Antibody variants around an arginine in MED18

An arginine sits in a loop of MED18, subunit 18 of the Mediator transcription complex of Arabidopsis thaliana. Its flat, positively charged tip can pair with an acid, donate hydrogen bonds and lie against aromatic rings. Here we compare variants of an antibody Fv modelled around that residue. Every structure and outcome below is a prediction, and none rests on a binding measurement.

Target sequence: MSMECVVQGIIETQHVEALEILLQGLCGVQRERLRVHELCLRSGPNLGVVSSEVRLLCDLDQPEPTWTVKHVGGAMRGAGADQISVLVRNMIESKVSKNALRMFYALGYKLDHELLKVGFAFHFQRTAHISVSVSSVNKMPKVHAIDEAVPVTPGMQIVDVTAPATSENYSEVAAAVSSFCEFLAPLVHLSKPSISTGVVPTAAAAAASLMSDGGGTTL

Starting antibody: VH: QVQLVQSGAEVKKPGASVKVSCKASGYEFKRYAMNWMRQAPGQGLEWMGYINPNTGYPKYADKFQGRVTFTLDTSISTAYMELSRLRSDDTAVYYCARDDFVSDYFDYWGQGTLVTVSS VL: DVVMTQSPLSLPVTLGQPASISCRSSQSLVFELGYTFLHWYLQKPGQSPQLLIYKVSNRDSGVPDRFSGSGSGTDFTLKISRVEAEDVGVYYCMQSTHVPYTFGQGTKLEIK

Predicted complex (target, then binder):
Amino acid sequence: MSMECVVQGIIETQHVEALEILLQGLCGVQRERLRVHELCLRSGPNLGVVSSEVRLLCDLDQPEPTWTVKHVGGAMRGAGADQISVLVRNMIESKVSKNALRMFYALGYKLDHELLKVGFAFHFQRTAHISVSVSSVNKMPKVHAIDEAVPVTPGMQIVDVTAPATSENYSEVAAAVSSFCEFLAPLVHLSKPSISTGVVPTAAAAAASLMSDGGGTTL
Amino acid sequence: QVQLVQSGAEVKKPGASVKVSCKASGYEFKRYAMNWMRQAPGQGLEWMGYINPNTGYPKYADKFQGRVTFTLDTSISTAYMELSRLRSDDTAVYYCARDDFVSDYFDYWGQGTLVTVSS
Amino acid sequence: DVVMTQSPLSLPVTLGQPASISCRSSQSLVFELGYTFLHWYLQKPGQSPQLLIYKVSNRDSGVPDRFSGSGSGTDFTLKISRVEAEDVGVYYCMQSTHVPYTFGQGTKLEIK
């Protein structure tokens, strides 16, 4: 019954410093450096009826790189999403070894895409545990070639706001996230990712969606 | 063990209101939406709307907007459907059914409540 | 509103023979990542509807494997490989991709 609340937005790189100052004031604490290699895996036809998404995250900002798996499940729909301004989805997160990628390939998962996210994060611990990250999203010209990564959207950065939730408290967590996002509204517009499709967005899909909507260009 | 038990049959005159209850047991009431359907005699199923016990927010099918009200008493895990300004074509069996918030299928249904509207 | 059209509406079947029920929607029922919110219910005589198949092809717990669902987009099929006496009743497809949720007209399955 582990869930998360998610909103996303885009900010021009020239405004990132102002947003960082605002976040430092709101969170009152340490800026964390963010340098994460993200691999999005999808189940192939051999795993049965429904495609599932697994994200492998390698934290490169540690003395020894650490790996995390995110099992991203279905998003709230219908009654569960009605009048809820954030994406709420099932999500399970676990620390794993570097061998997890081989294991998922052996299980029939295939690499959908990979990204390098570079930036910073803050954590806000009041009524809910809210994590906010601001990052450039970079793609690799060759598989796993992180040293050759280039920005997907030069001059723009992604703002991700997430909070863990449960099936019993998700509406309260969603309200807390929405209230937190209001503090950021002068600098960035944050909204539910991919509402019309209910897709759990990748960073590339989120950037493309926000740019095509026009909302992200007026930050 | 999941069970939805509805209130008994009702006979009403045109212009009256009816309130049907649906008492849930065997699961966490706030984890599932409550849906209401009806079925006129010899006819198919018709969705009337849902209510989210976590938020209290209802949604009604347009056909019933303005005449139907969904409410909850979460202390006794019970959902209610009230239909006002009854007409003879509101004669039907009324069902409650739960859905999970993700896949939106009705895995458990109440036994049904016959509401007869006759002059 | 999405219109759900079932065919046939009446389905007399000889015991032990296969049966097939079509359900078509006026709009695509595909949601993100190919998820499709099309479900099948059986209403046995004098009973409430009961879930058979959810999301096109997933059998509910306790549903015999002689029941199978398939389809995509707007065109869906429920199949019974060998009809048994207990399968008598009215079959409904329902979509929950779009609000309002809508049902097909029902298919009455009877033993000849």
């Amino acid at each position: 019954m582990s869930m998360e609340c998610v909103v996303q937005g885009i900010i021009e790189t020239q405004h990132v410093e102002a947003l960082e100052i605002l976040l430092q004031g709101l969170c009152g604490v340490q800026r964390e450096r963010l340098r994460v290699h993200e691999l999005c895996l999808r189940s192939g036809p051999n795993l049965g009826v429904v495609s599932s998404e697994v994200r492998l995250l390698c934290d490169l900002d540690q003395p020894e790189p650490t790996w995390t798996v995110k099992h991203v499940g279905g998003a709230m729909r219908g009654a569960g999403a009605d009048q809820i301004s954030v994406l709420v989805r099932n999500m399970i997160e676990s620390k794993v070894s570097k061998n997890a990628l081989r294991m998922f390939y052996a299980l029939g998962y295939k690499l959908d895409h990979e990204l390098l996210k570079v930036g910073f994060a803050f954590h806000f611990q009041r009524t809910a545990h809210i994590s906010v990250s601001v990052s450039s999203v970079n793609k690799m010209p060759k598989v796993h070639a992180i040293d050759e990564a280039v920005p997907v959207t030069p001059g723009m950065q992604i703002v991700d706001v997430t909070a863990p939730a449960t099936s019993e408290n998700y509406s309260e967590v969603a309200a807390a996230v929405s209230s937190f996002c209001e503090f950021l509204a002068p600098l960035v517009h944050l909204s539910k990712p991919s509402i019309s499709t209910g897709v759990v967005p990748t960073a590339a899909a989120a950037a493309a969606s926000l740019m095509s909507d026009g909302g992200g260009t007026t930050l | 063990q999941v069970q939805l038990v509805q209130s008994g049959a009702e006979v009403k005159k045109p212009g009256a209101s009816v309130k049907v209850s649906c008492k849930a047991s065997g699961y966490e009431f706030k984890r599932y939406a409550m849906n209401w359907m009806r079925q006129a005699p010899g006819q198919g199923l018709e969705w009337m709307g849902y209510i989210n016990p976590n938020t209290g927010y209802p949604k009604y099918a347009d056909k019933f907007q303005g005449r139907v009200t969904f409410t909850l008493d979460t202390s006794i895990s019970t959902a209610y459907m009230e239909l006002s300004r009854l007409r003879s074509d509101d004669t039907a069996v009324y069902y409650c059914a739960r859905d999970d918030f993700v896949s939106d299928y009705f895995d458990y249904w109440g036994q049904g409540t016959l509401v007869t509207v006759s002059s | 509103d999405v219109v759900m059209t079932q065919s046939p509406l009446s389905l007399p079947v000889t015991l032990g023979q296969p049966a097939s029920i079509s359900c078509r929607s006026s709009q695509s029922l595909v949601f993100e990542l190919g998820y499709t919110f099309l479900h099948w219910y059986l209403q046995k005589p004098g009973q409430s509807p009961q879930l058979l198949i959810y999301k096109v092809s997933n059998r509910d717990s306790g549903v015999p494997d002689r029941f199978s669902g398939s389809g995509s987009g707007t065109d869906f099929t429920l199949k019974i490989s060998r009809v048994e006496a207990e399968d008598v009743g009215v079959y409904y497809c329902m979509q929950s991709t779009h609000v309002p949720y809508t049902f097909g007209q029902g298919t009455k399955l009877e033993i000849k």

Numbering is sequential along each chain, with no antibody scheme applied. At the start, that arginine, target Arg77, forms a salt bridge with heavy-chain Asp104, rests against light-chain Phe31 and Phe37, and hydrogen bonds to the backbone of light-chain Ser96 and Thr97. The heavy chain also reaches target residues Gly78 to Gln83 and a second patch from Ser167 to Ser171. Each step edits the running best, initially this design.

The first step, light-chain T97S + Y101H, gives a far poorer predicted binder. In CDR-L3, Thr97 offers its backbone to target Arg77, while Tyr101 only grazes target Gly78. With both replaced, the antibody has no reliable placement. Serine keeps the same backbone, so these contacts do not readily explain the loss, and neither edit can be blamed alone.

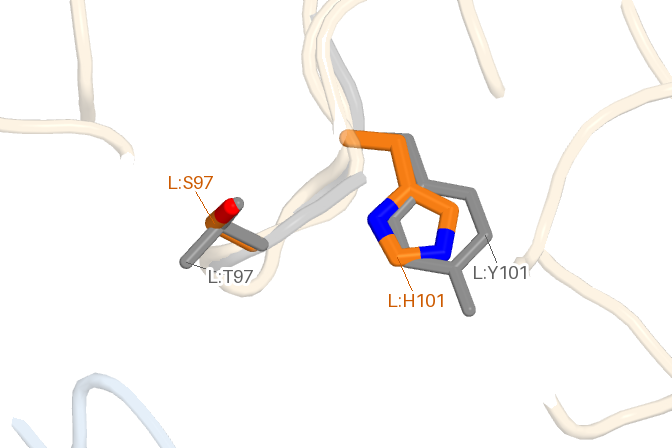
Light-chain T97S + Y101H, with the old binder laid onto the new pose, old side chains gray and new ones orange; target residues, blue in close-ups, are too distant to be drawn. Each close-up shows one of several predicted models, with close polar atoms joined by dashes; some don't hold up in repeat predictions, and the text doesn't count them.

Heavy-chain N52S + light-chain T97S is also a far poorer predicted binder. Asn52 in CDR-H2 links two parts of the target, hydrogen bonding to the Ala79 backbone and to Tyr170. The edited complex is too uncertain to read. A shorter serine may fail to span that gap, though T97S could also be responsible.

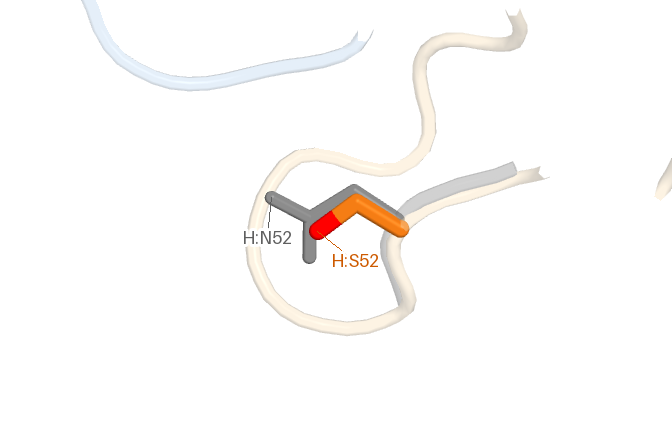
Heavy-chain N52S, with the old binder overlaid on the new pose and no target residue near enough to draw.

Light-chain F31D is probably a poorer predicted binder, and is set aside. The CDR-L1 ring lying against target Arg77 becomes an aspartate that forms a salt bridge with it. Elsewhere, heavy-chain Lys59 loses its bridge to target Asp82, and light-chain Tyr35 leaves target Val50. Since the arginine already has an acidic partner, a ring may serve it better than a second charge.

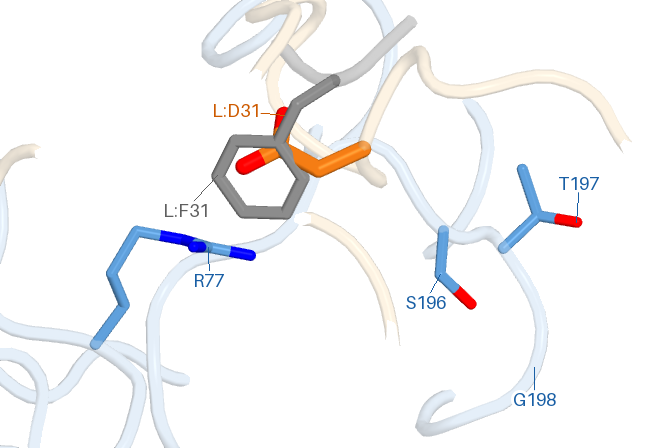
Light-chain F31D with target Arg77, Ser196, Thr197 and Gly198.

With light-chain E32T + T97S, the antibody is a far poorer predicted binder. Light-chain Glu32 has no consistent target contact beforehand, Thr97 has its backbone bond to target Arg77, and afterwards no dependable pose emerges. All three variants carrying T97S fare badly. Threonine's branched side chain may help shape CDR-L3, but that edit is never tested alone.

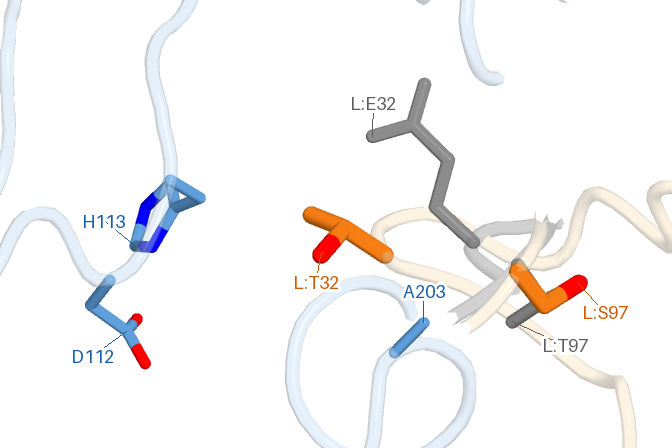
Light-chain E32T + T97S, the old binder overlaid on the new pose, with target Asp112, His113 and Ala203.

Heavy-chain E28T + light-chain F31Y makes a better predicted binder and replaces the start as the running best. Glu28 in CDR-H1 holds a negative charge near target Glu168, whereas the neutral threonine settles against that residue. Heavy-chain Arg31 gains a salt bridge to the same glutamate, although heavy-chain Lys59 loses its own to target Asp82. Light-chain Tyr31 keeps a ring against target Arg77. Relief of charge repulsion is a plausible reason for the gain, but the two edits cannot be separated.

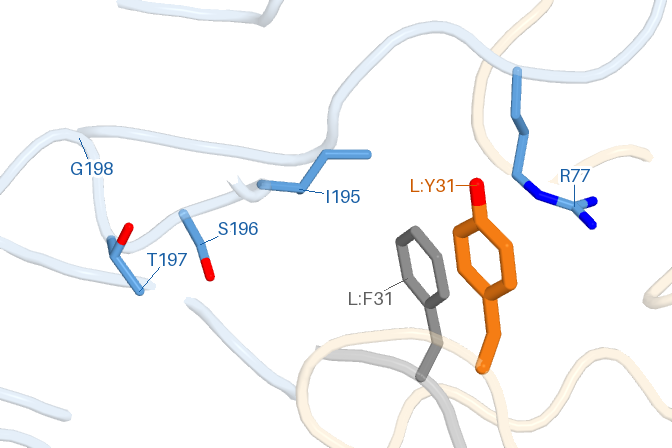
Light-chain F31Y with target Arg77 and Ile195 to Gly198.

Heavy-chain N52M yields a far poorer predicted binder. Methionine cannot reproduce the amide's hydrogen bonds to target Ala79 and Tyr170, and the antibody can no longer be placed with confidence. This time the edit stands alone, suggesting that the position needs asparagine's compact, polar shape.

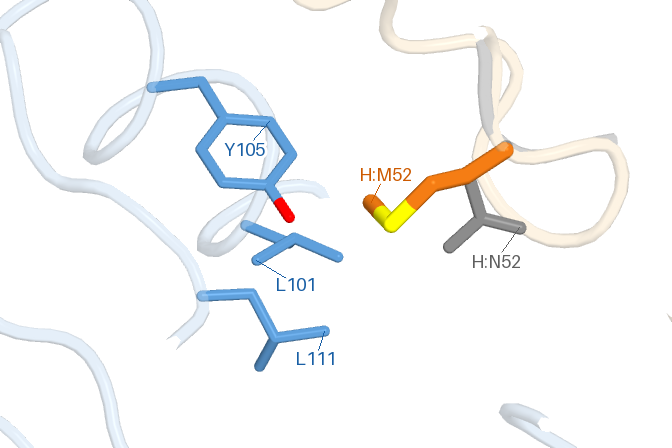
Heavy-chain N52M, the old binder overlaid on the new pose, with target Leu101, Tyr105 and Leu111.

Heavy-chain N54Q is a slightly better predicted binder and is carried forward. In CDR-H2, Asn54 hydrogen bonds to target Ser171 and to the backbone of Ser167 and Glu168. Glutamine keeps the Ser171 bond, reaches the target backbone at Ser167, Tyr170 and Ser171, and lies against more of this stretch. The bridge from heavy-chain Lys59 to target Asp82 also returns. The extra methylene may help the same amide fit where the target's loop becomes a helix.

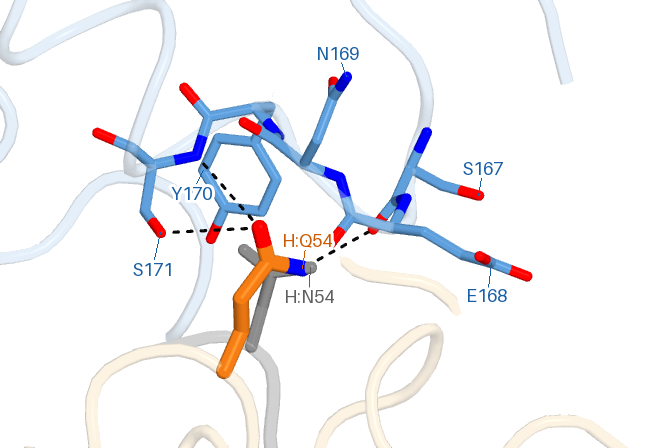
Heavy-chain N54Q with target Ser167 to Ser171.

Heavy-chain Y50N produces a far poorer predicted binder. This CDR-H2 tyrosine covers target Gly78, Ala79 and Asp82, hydrogen bonding to Asp82 and the Ala79 backbone. With asparagine, the pose is unreliable. Small target residues leave their backbone accessible to a large ring, and asparagine probably lacks the reach and surface to substitute.

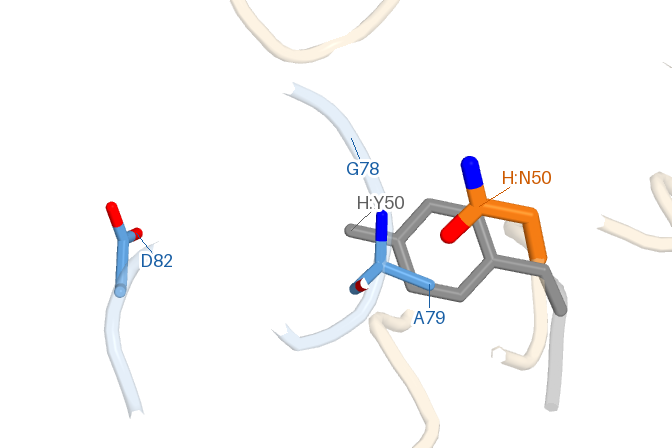
Heavy-chain Y50N with target Gly78, Ala79 and Asp82.

Heavy-chain R31S gives a better predicted binder, the new running best. Serine keeps the arginine's hydrogen bond and close contact with target Ser167, but gives up its packing and salt bridge with target Glu168. The contacts alone do not explain the gain. Perhaps the bridge does not repay the cost of holding a long, flexible side chain still.

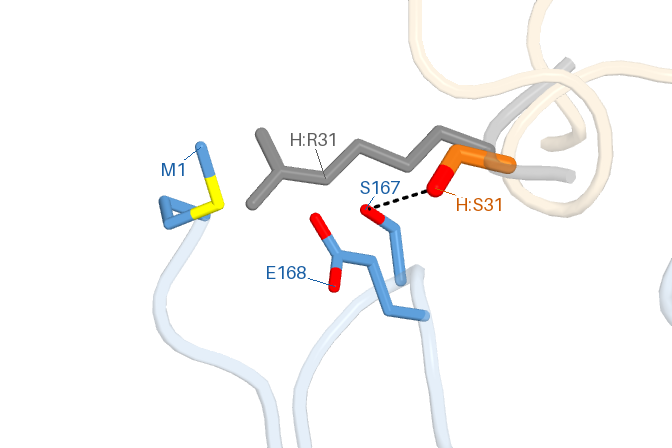
Heavy-chain R31S with target Met1, Ser167 and Glu168.

Light-chain L33N is about as good a predicted binder as the running best, and is not kept. Leu33 in CDR-L1 only brushes target Val50 and the stretch from Ile195 to Gly198. Asparagine rests against target Ile195 and adds a hydrogen bond between their backbones, without evident benefit.

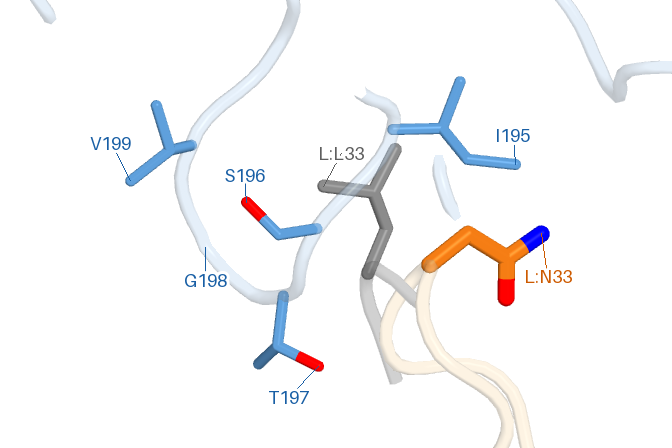
Light-chain L33N with target Ile195 to Val199.

Light-chain L33M likewise leaves predicted binding essentially unchanged, so leucine stays. Methionine turns the glancing contact with target Ile195 into a firmer one, while light-chain Tyr35 shifts from target Val50 to Gly74. A more flexible hydrophobic side chain seems to add little here.

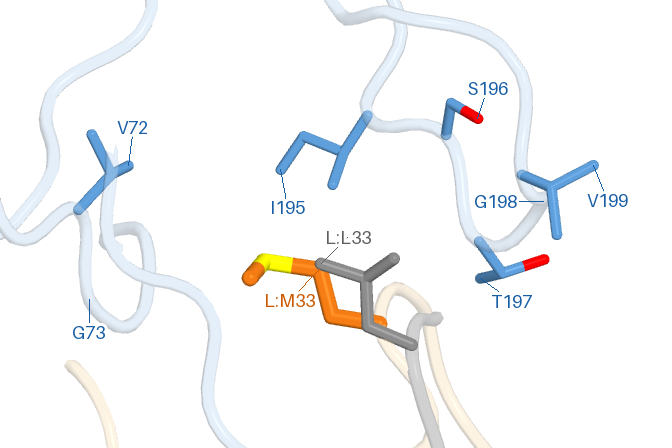
Light-chain L33M with target Val72, Gly73 and Ile195 to Val199.

Light-chain L33D is a better predicted binder and becomes the running best. Aspartate also sits against target Ile195 where leucine only skims it, but so do asparagine and methionine, so that contact cannot explain the difference. The comparison with similarly sized asparagine points to the negative charge, although no salt bridge appears.

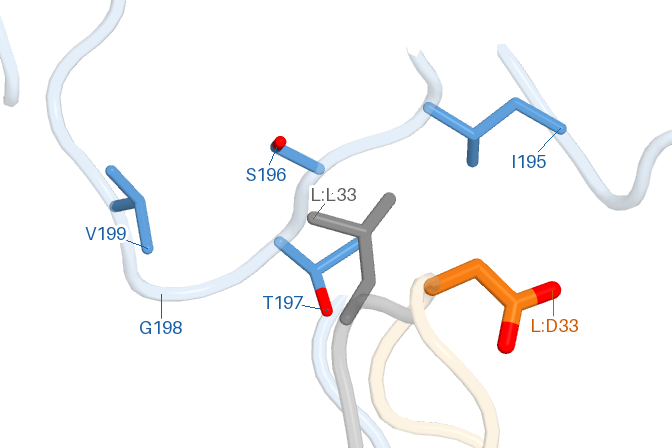
Light-chain L33D with target Ile195 to Val199.

Heavy-chain T28R + S31Q makes a slightly poorer predicted binder and is dropped. In CDR-H1, Arg28 trades threonine's hydrogen bond to target Glu168 for a salt bridge, while Gln31 keeps the bond to target Ser167 and also touches Glu168. Meanwhile, heavy-chain Tyr57 loses its contact with target Asp82 and its hydrogen bond to Gln83. The longer side chains may disturb the fit elsewhere, though their separate effects are unknown.

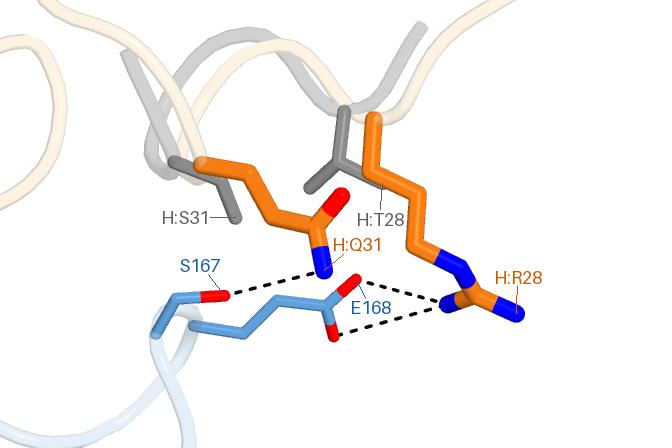
Heavy-chain T28R + S31Q with target Ser167 and Glu168.

With heavy-chain Q54W, the design is a far poorer predicted binder. Tryptophan lies against target Ser171 and Ala175 but makes none of glutamine's hydrogen bonds. Heavy-chain Thr28 and Ser31 also lose their packing against target Glu168 and Ser167. Both amides fare much better here, suggesting that bulk cannot replace their polar network.

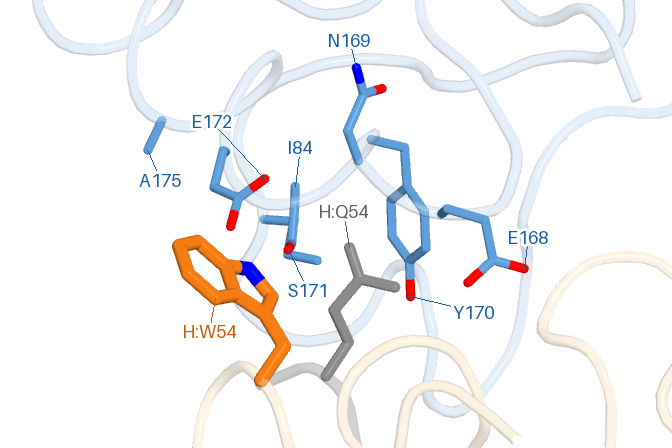
Heavy-chain Q54W with target Ile84, Glu168 to Glu172, and Ala175.

Light-chain F37Y is neither a clearly better nor a clearly poorer predicted binder, and the running best stands. Either CDR-L1 ring lies against target Arg77, and the added hydroxyl finds no hydrogen bond to the target. The ring appears to be the useful part.

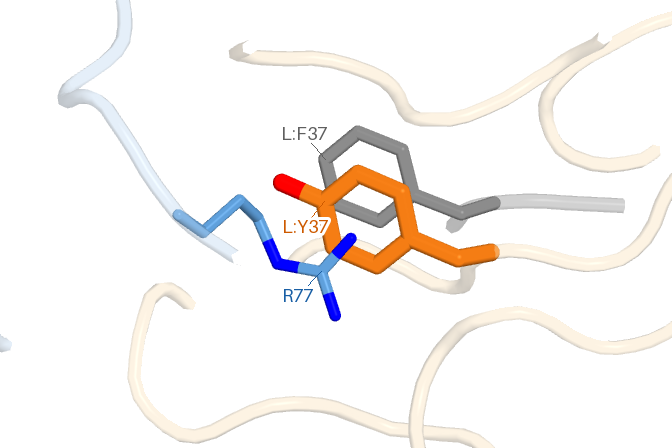
Light-chain F37Y with target Arg77.

The best design overall carries heavy-chain E28T + R31S + N54Q and light-chain F31Y + L33D. It is a far better predicted binder than the start, with a confidently modelled interface.

Final antibody: VH: QVQLVQSGAEVKKPGASVKVSCKASGYTFKSYAMNWMRQAPGQGLEWMGYINPQTGYPKYADKFQGRVTFTLDTSISTAYMELSRLRSDDTAVYYCARDDFVSDYFDYWGQGTLVTVSS VL: DVVMTQSPLSLPVTLGQPASISCRSSQSLVYEDGYTFLHWYLQKPGQSPQLLIYKVSNRDSGVPDRFSGSGSGTDFTLKISRVEAEDVGVYYCMQSTHVPYTFGQGTKLEIK

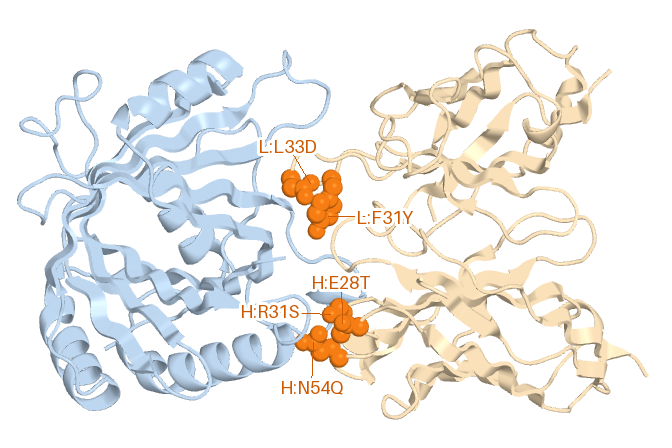
The whole final complex, with the target pale blue, the binder pale orange and side chains that differ from the start as orange spheres.

The predictions favor surrounding target Arg77 with aromatic rings at light-chain positions 31 and 37, an acid at heavy-chain 104, and the backbone of light-chain Ser96 and Thr97. Along the same target loop, they favor the hydrogen-bonding ring of heavy-chain Tyr50 and the small amide of Asn52. Heavy-chain Phe101 and Val102 add hydrophobic contact, though they, like Asp104, are never varied. Opposite target Ser167 to Ser171, the preferred combination is small, neutral, polar residues at heavy-chain 28 and 31 and an amide at 54, with glutamine slightly ahead. Near target Ile195, aspartate is the best residue tried at light-chain 33.

The predictions argue against replacing heavy-chain Tyr50 or Asn52, or putting a bulky ring at heavy-chain 54. Less certainly, they disfavor serine at light-chain 97 and an acid at heavy-chain 28 or light-chain 31. They also give no reason to pursue salt bridges for their own sake, since a variant can gain one and be a poorer predicted binder, or lose one and be a better one.